Shaping an antibody interface on a NIPSNAP family protein

The surface covered by the binder consisted mainly of two helical stretches and the short loop between them, with hydrophobic side chains set among charged ones. It belonged to a NIPSNAP family protein from an unclassified Amycolatopsis, and the binder was an antibody Fv. All structures and effects on binding were computed by prediction rather than measured.

Target sequence: MITCVVDYVIDPAKITEFERFAHAWMRLVAREGGAHHGYFLPAEGASDEARALFSFESLAAYEQYRALFGVDPEFIAADRIRDESGCVVRYRRTFLRPLLPDDD

Starting design: VH: EVQLVESGGGLVQPKGSLKLSCAASGFSVTKDLGNWVRQAPGKGLEWVARILSKALNYATYYADSVKDRFTISRDDSQSMLYLQMNNLKTEDTAMYYCVRIDRFLGSSGGVVYNQYWGQGTLVTVSA VL: DIQMTQSTSSLSASLGDRVTISCRASQDVDWLVNWYQQKPDGTVKVLIYYADKLHSGVPSRFSGSGSGTDYSLTISNLEQEDIATYFCQQESLSSVTFGGGTKLEIK

Binder residues carry the prefix H: for the heavy chain or L: for the light chain, and residues without a prefix belong to the target. Numbering is sequential along each chain. At the start, the heavy chain lay over the loop around Gly70 and Val71, while the light chain followed the helix from Pro73 to Glu84.

The first mutant was H:Leu56Phe/L:Tyr50Asp/L:Leu93Tyr. H:Leu56 had touched Ala67, Leu68 and Val71, L:Tyr50 had met Ile76 and Arg80, and L:Leu93 had rested on Asp72 and Pro73. The predicted effect on binding was strongly negative, so the starting design stayed. No reliable pose emerged, which left no new contacts to explain the loss.

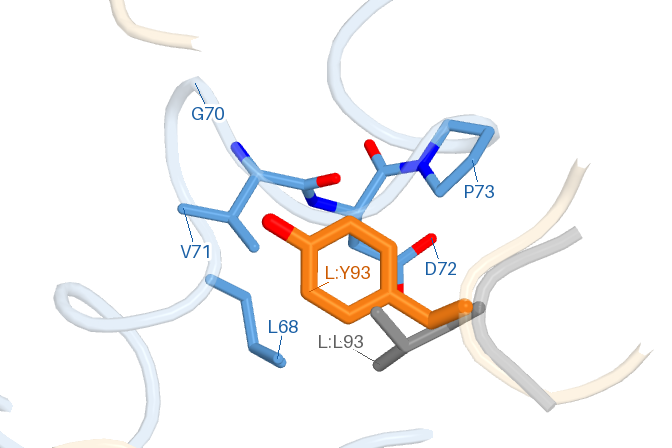
L:Leu93Tyr laid onto the earlier pose near Leu68 and Gly70 to Pro73, with the old side chain gray, the new one orange and target residues blue. These views use one predicted model apiece and draw its polar contacts as dashes; only those that persist from model to model count as bonds in the text.

In H:Leu33Trp/H:Gly110Glu/H:Gln115Glu, only the leucine, in CDR-H1, had held a steady contact, with Val71. Taken as a set, the substitutions appeared to favor predicted binding greatly, and this became the best design so far. The tryptophan spread over Val71, Asp72 and Pro73, while neither glutamate found a steady partner. Elsewhere, L:Asp30 gained a salt bridge to Arg20 and L:Lys53 lost one to Glu84. Broader coverage by the indole ring was a plausible cause, though it was not isolated.

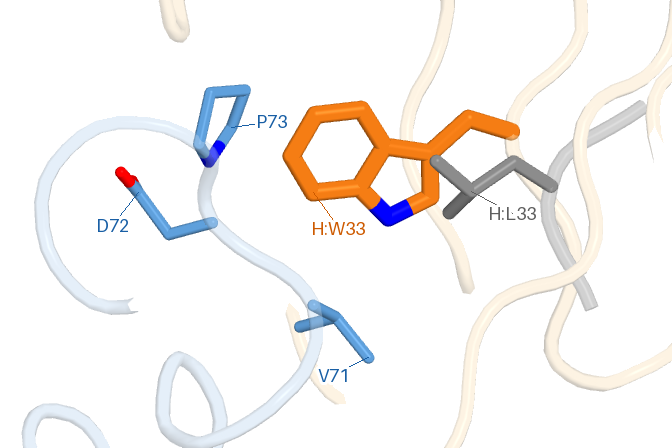
H:Leu33Trp beside Val71, Asp72 and Pro73.

H:Phe104His/L:Ser92Met replaced residues that had only grazed the target, the first at Gly70 and the second at Pro73 and Glu74. This sequence was predicted to bind about as tightly as the best design so far and was not kept. The methionine leaned on Glu74 and the histidine stayed marginal, suggesting that a little extra contact at the rim added little.

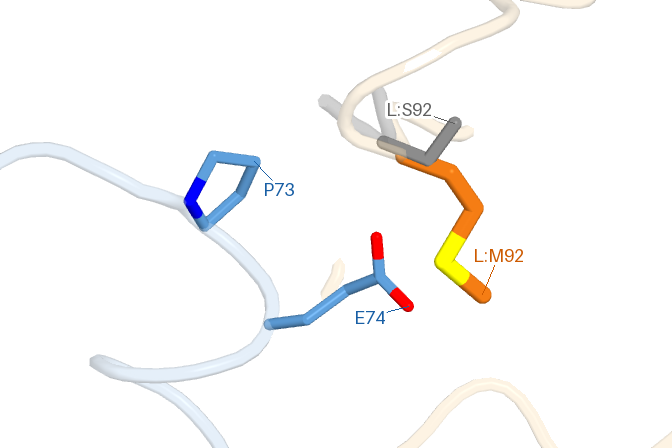
L:Ser92Met beside Pro73 and Glu74.

Next came L:Leu32Ile/L:Glu91Met/L:Leu93His. L:Leu32 in CDR-L1 had covered Pro73, Glu74 and Ala77, while in CDR-L3, L:Glu91 had touched Pro73, and L:Leu93 Arg31 and Asp72. As I read the prediction, this was a large loss for binding. All those contacts survived, and the histidine added hydrogen bonds to Arg31, Asp72 and, through backbone, Glu74. The contacts therefore did not explain the result.

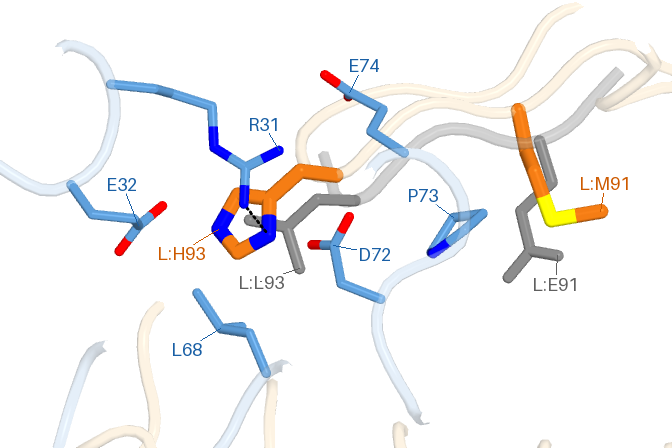
L:Leu93His and L:Glu91Met among Arg31, Asp72, Pro73 and Glu74.

L:Asp30Glu/L:Tyr50Ile/L:Asp52Tyr altered the salt bridges from L:Asp30 to Arg20 and from L:Asp52 to Arg80, along with the CDR-L2 tyrosine that lay on Ile76 and made a backbone hydrogen bond to Arg80. The computed effect on binding was strongly negative. The glutamate paired with Arg27 instead, the isoleucine kept only Ile76, and the new tyrosine merely rested against Arg80. Stripping that arginine of both polar interactions probably contributed.

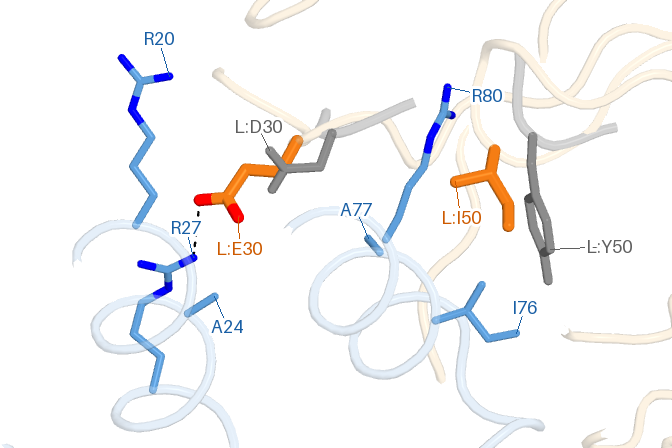
L:Tyr50Ile and L:Asp30Glu with Arg20, Arg27, Ile76 and Arg80.

L:Leu32Asp/L:Tyr50Leu/L:Leu93Ile changed the leucine over Pro73, Glu74 and Ala77, the tyrosine at Ile76 and Arg80, and the leucine at Arg31 and Asp72. Together, these appeared to disfavor modelled binding heavily. L:Leu50 preserved the tyrosine's contacts, but L:Ile93 kept only Asp72 and L:Asp32 only Pro73. A carboxylate was likely a poor match for a nonpolar patch next to Glu74.

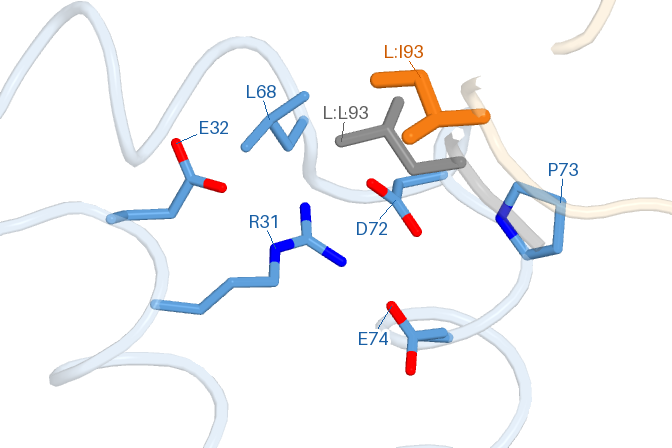
L:Leu93Ile near Arg31, Leu68 and Asp72.

In H:Trp33Ile/L:Leu32Asn/L:Asp52Tyr, the tryptophan had spanned Val71 to Pro73, the leucine had covered Pro73, Glu74 and Ala77, and the aspartate had paired with Arg80. The mutant was predicted to bind far more loosely. The pose shifted, with the isoleucine touching only Val71 and the asparagine only Pro73. The tyrosine hydrogen-bonded to Glu84, but the salt bridges to Arg80 and Arg20 were gone. Thinner packing and lost charge pairs probably both mattered.

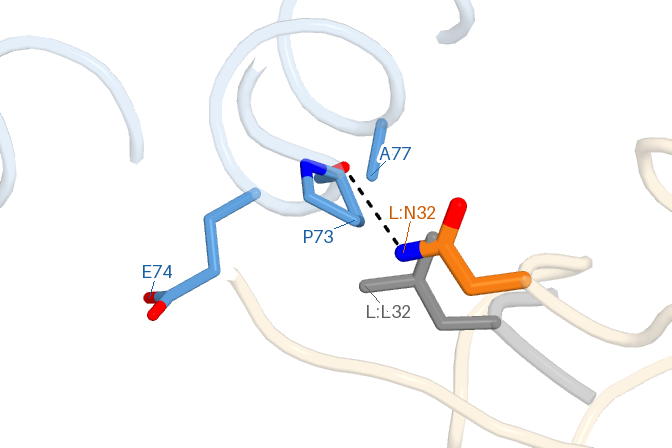
L:Leu32Asn with Pro73, Glu74 and Ala77.

H:Arg103Ser/H:Leu105Lys/L:Asp30Leu involved CDR-H3 and CDR-L1. The arginine had touched Val71 and Pro73 and hydrogen-bonded to the Val71 backbone, the leucine had rested on Gly70, and the aspartate had paired with Arg20. To my eye this was a predicted gain for binding, and it became the best design so far. The lysine formed salt bridges with Asp79 and Asp83 and a backbone-to-backbone hydrogen bond with Gly70, although it also approached Arg82. L:Leu30 settled on Ile81, and the serine hardly reached the target. The new charge pairs and nonpolar contact may have outweighed what was surrendered.

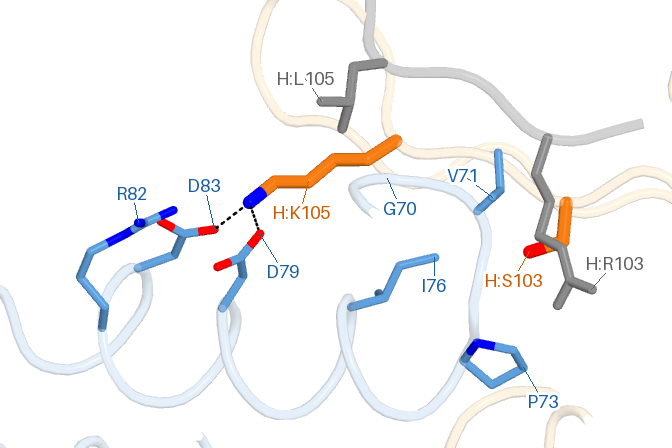
H:Leu105Lys and H:Arg103Ser with Gly70, Val71, Asp79, Arg82 and Asp83.

L:Leu32Gly/L:Tyr50Arg replaced the leucine on Pro73, Glu74 and Ala77 and the tyrosine that now met Pro73 and Arg80. Its predicted effect on binding was strongly negative. The glycine had no lasting contact, the arginine lay on Ile76, and in a shifted pose H:Lys105 lost Gly70 and Asp83. Removing a central side chain while adding positive charge near Arg80 may have unseated the binder.

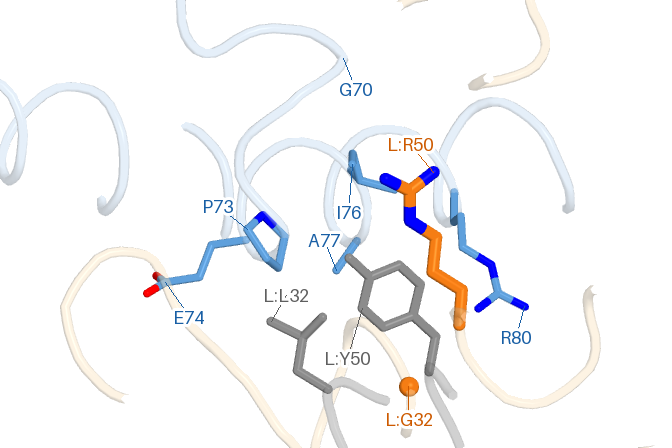
L:Tyr50Arg and L:Leu32Gly with Pro73, Ile76, Ala77 and Arg80.

In H:Phe104Ser/L:Trp31Phe/L:Leu32Ala, the phenylalanine had brushed Gly70 and Val71, the tryptophan had lain across Arg80 and Ile81, and the leucine had covered Pro73, Glu74 and Ala77. As a group, the substitutions appeared to disfavor computed binding greatly. The serine stayed peripheral, L:Phe31 reached only Arg80, and the alanine scarcely met Ala77. The smaller CDR-L1 side chains presumably left the helix poorly covered.

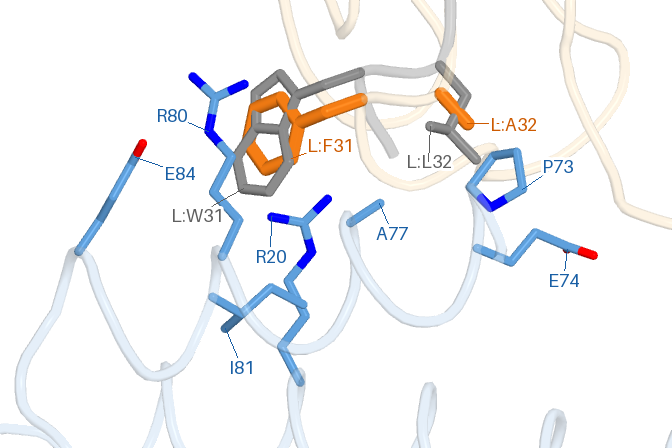
L:Trp31Phe and L:Leu32Ala with Pro73, Ala77, Arg80 and Ile81.

L:Leu30Ile/L:Leu32Phe exchanged one leucine on Ile81 and another on Pro73, Glu74 and Ala77. This sequence was expected to bind much more loosely. It could not be placed on the target with confidence, so crowding by the aromatic ring remained only a guess.

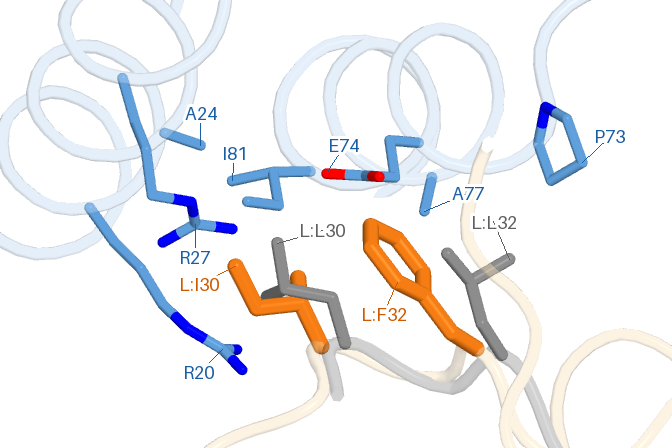
L:Leu32Phe and L:Leu30Ile with Pro73, Glu74, Ala77 and Ile81.

Before H:Trp33Leu/H:Leu56Phe/L:Leu93Phe, H:Trp33 had touched Val71 and Pro73, H:Leu56 in CDR-H2 had touched Ala67 and Leu68, and L:Leu93 had touched Asp72. The way I saw it, the mutant was a loss for predicted binding. Both phenylalanines widened their contacts, each reaching Val71, but H:Leu33 had no steady partner. The added rings apparently could not stand in for the tryptophan, or carried costs of their own.

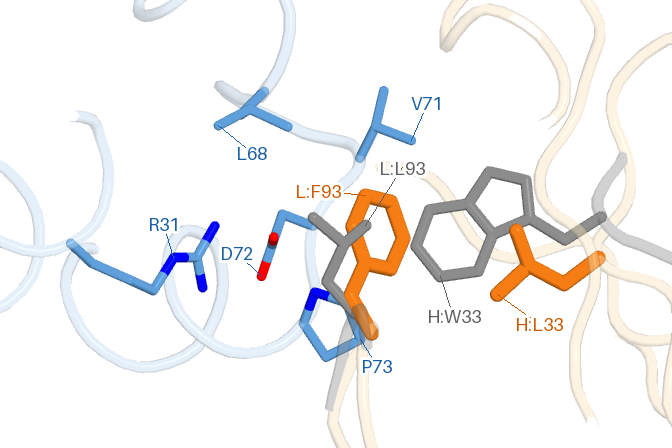
L:Leu93Phe and H:Trp33Leu with Leu68, Val71, Asp72 and Pro73.

H:Ala55Glu/L:Trp31Gln/L:Ser92His changed an alanine without steady contact, the tryptophan on Arg80 and Ile81, and the serine skimming Pro73 and Glu74. The modelled effect on binding was strongly negative. The histidine hydrogen-bonded to Glu74, but the glutamate only grazed Val71 and the glutamine only grazed Arg80. As with L:Trp31Phe, losing the broad ring seemed a likely cost.

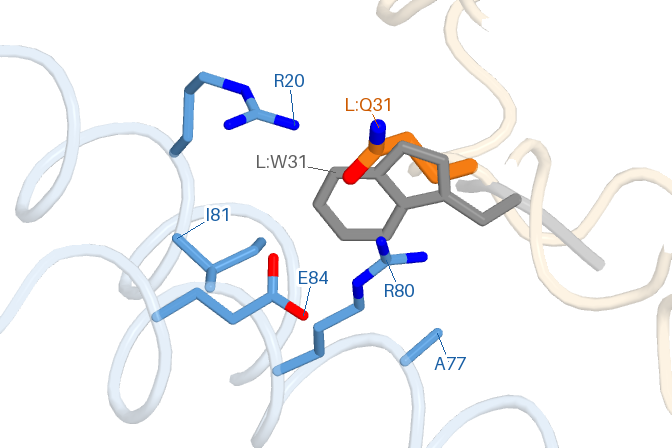
L:Trp31Gln near Ala77, Arg80, Ile81 and Glu84.

H:Gly106Leu/H:Tyr113Arg replaced two CDR-H3 residues that had made no steady contact with the target. Taken as a pair, they appeared to favor predicted binding, and the mutant became the best design so far. Neither new residue engaged the target, although L:Tyr50 regained Ile76 and L:Leu93 regained Arg31. Any benefit was probably indirect, perhaps through the shape of the loop.

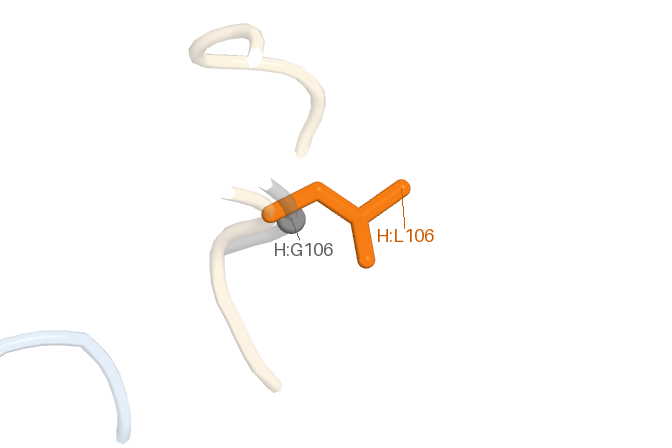
H:Gly106Leu, with no target residue close enough to be drawn.

In H:Ser103Asn/H:Phe104Tyr/L:Leu93Gln, both heavy-chain residues had brushed Gly70 and Val71, while the leucine had touched Arg31, Leu68 and Asp72 and made a backbone hydrogen bond to Glu74. The sequence was predicted to bind more loosely. The asparagine bonded to the Val71 backbone and the tyrosine stayed marginal, but H:Lys105 let go of Gly70. The glutamine kept the Glu74 bond while trading the leucine's packing for Arg27. Those losses may have outweighed the new bonding.

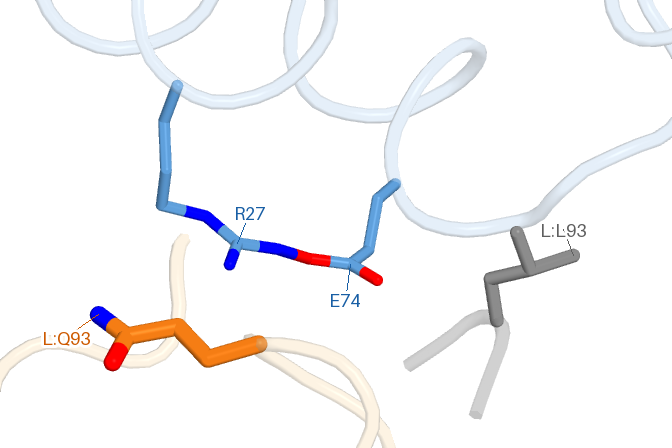
L:Leu93Gln with Arg27 and Glu74, the old binder laid onto the new pose.

H:Val111His/L:Leu32Asn replaced a valine just reaching Ile76 and the leucine over Pro73, Glu74 and Ala77. I read the computed result as a loss for binding. The histidine met Ile76 and hydrogen-bonded to Asp79, and the asparagine bonded to the Pro73 backbone but left Glu74 and Ala77. H:Lys105 also lost Gly70, and L:Leu30 lost Ile81. New hydrogen bonds again seemed not to repay lost packing.

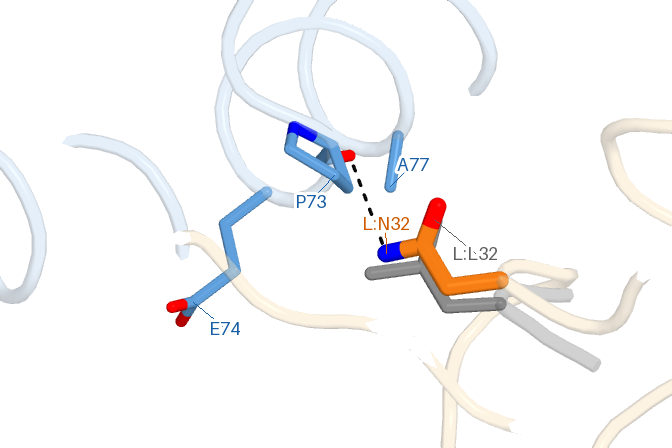
L:Leu32Asn beside Pro73, Glu74 and Ala77.

In H:Phe104Leu/L:Leu32Tyr/L:Tyr50Phe, the phenylalanine had skimmed Gly70 and Val71, the leucine had covered Pro73, Glu74 and Ala77, and the tyrosine had met Pro73, Ile76 and Arg80. The predicted effect on binding was strongly negative. L:Phe50 lost Pro73, but the other contacts persisted, so they hardly explained a drop this large. The ring at L:Tyr32 may simply have fitted less well.

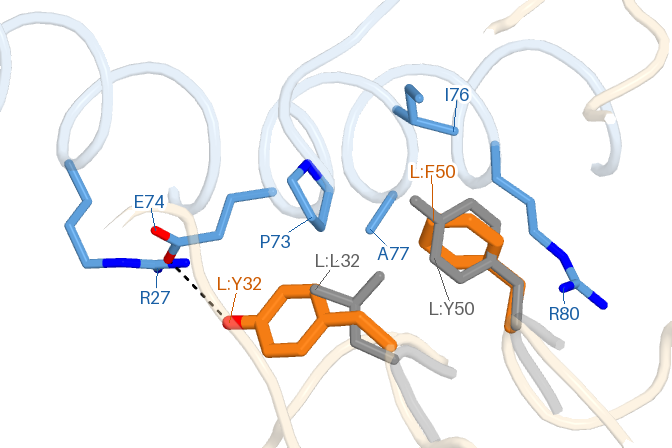
L:Tyr50Phe and L:Leu32Tyr with Pro73, Glu74, Ile76, Ala77 and Arg80.

H:Val111Thr/L:Leu32Met/L:Leu93Lys changed the valine near Ile76, the leucine on Pro73, Glu74 and Ala77, and the leucine against Arg31, Leu68 and Asp72. In combination, these appeared to disfavor predicted binding greatly. The threonine met Gly70 and Ile76 and the methionine covered Pro73, Ile76 and Ala77, but L:Lys93 only brushed Glu74. H:Lys105 also lost its hydrogen bond to Gly70 and its salt bridge to Asp83. Losing these along with the CDR-L3 packing was a plausible cause.

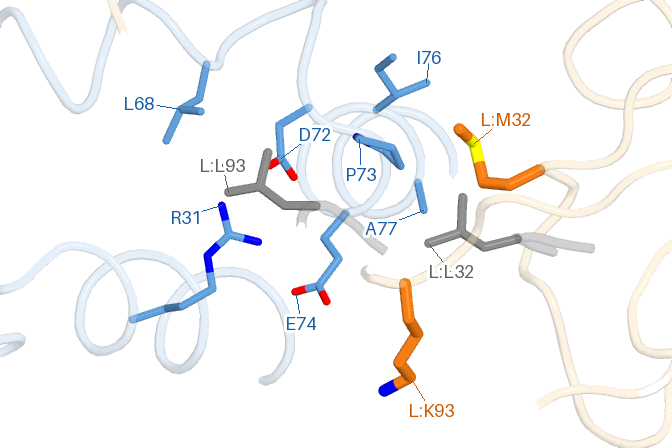
L:Leu32Met and L:Leu93Lys with Arg31, Leu68, Asp72, Pro73, Glu74 and Ala77.

The best design overall carried H:Leu33Trp/H:Arg103Ser/H:Leu105Lys/H:Gly106Leu/H:Gly110Glu/H:Tyr113Arg/H:Gln115Glu/L:Asp30Leu. It was predicted to bind far better than the start, with a confidently modelled interface.

Final design: VH: EVQLVESGGGLVQPKGSLKLSCAASGFSVTKDWGNWVRQAPGKGLEWVARILSKALNYATYYADSVKDRFTISRDDSQSMLYLQMNNLKTEDTAMYYCVRIDSFKLSSGEVVRNEYWGQGTLVTVSA VL: DIQMTQSTSSLSASLGDRVTISCRASQDVLWLVNWYQQKPDGTVKVLIYYADKLHSGVPSRFSGSGSGTDYSLTISNLEQEDIATYFCQQESLSSVTFGGGTKLEIK

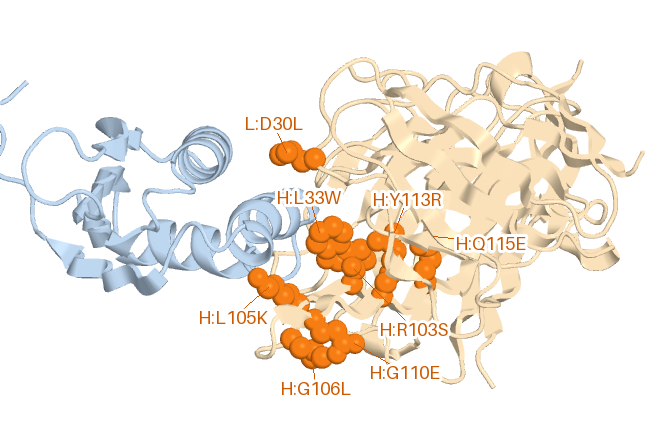
The whole final complex, with the target pale blue, the binder pale orange and side chains that differ from the start as orange spheres.

The predictions favored nonpolar coverage of Val71, Pro73, Ala77 and Ile81, supplied by broad rings at H:Trp33 and L:Trp31 and by leucines at L:Leu30 and L:Leu32. On the flank, H:Leu56 covered Ala67 and Leu68, and L:Leu93 lay against Arg31, Leu68 and Asp72. L:Tyr50 linked Pro73 and Ile76 to Arg80. Around this core they favored complementary charges, with L:Asp52 facing Arg80 and H:Lys105 facing Asp79 and Asp83.

The predictions argued against shrinking either tryptophan, removing the acidic partner of Arg80, or trading the light chain's leucine packing for hydrogen bonds. Every mutant that replaced L:Leu32, L:Tyr50 or L:Leu93 fared worse, even with a similar side chain. Because substitutions always came in groups, these preferences were inferences from recurring patterns, and the most often repeated was to keep L:Leu32 against Pro73, Glu74 and Ala77.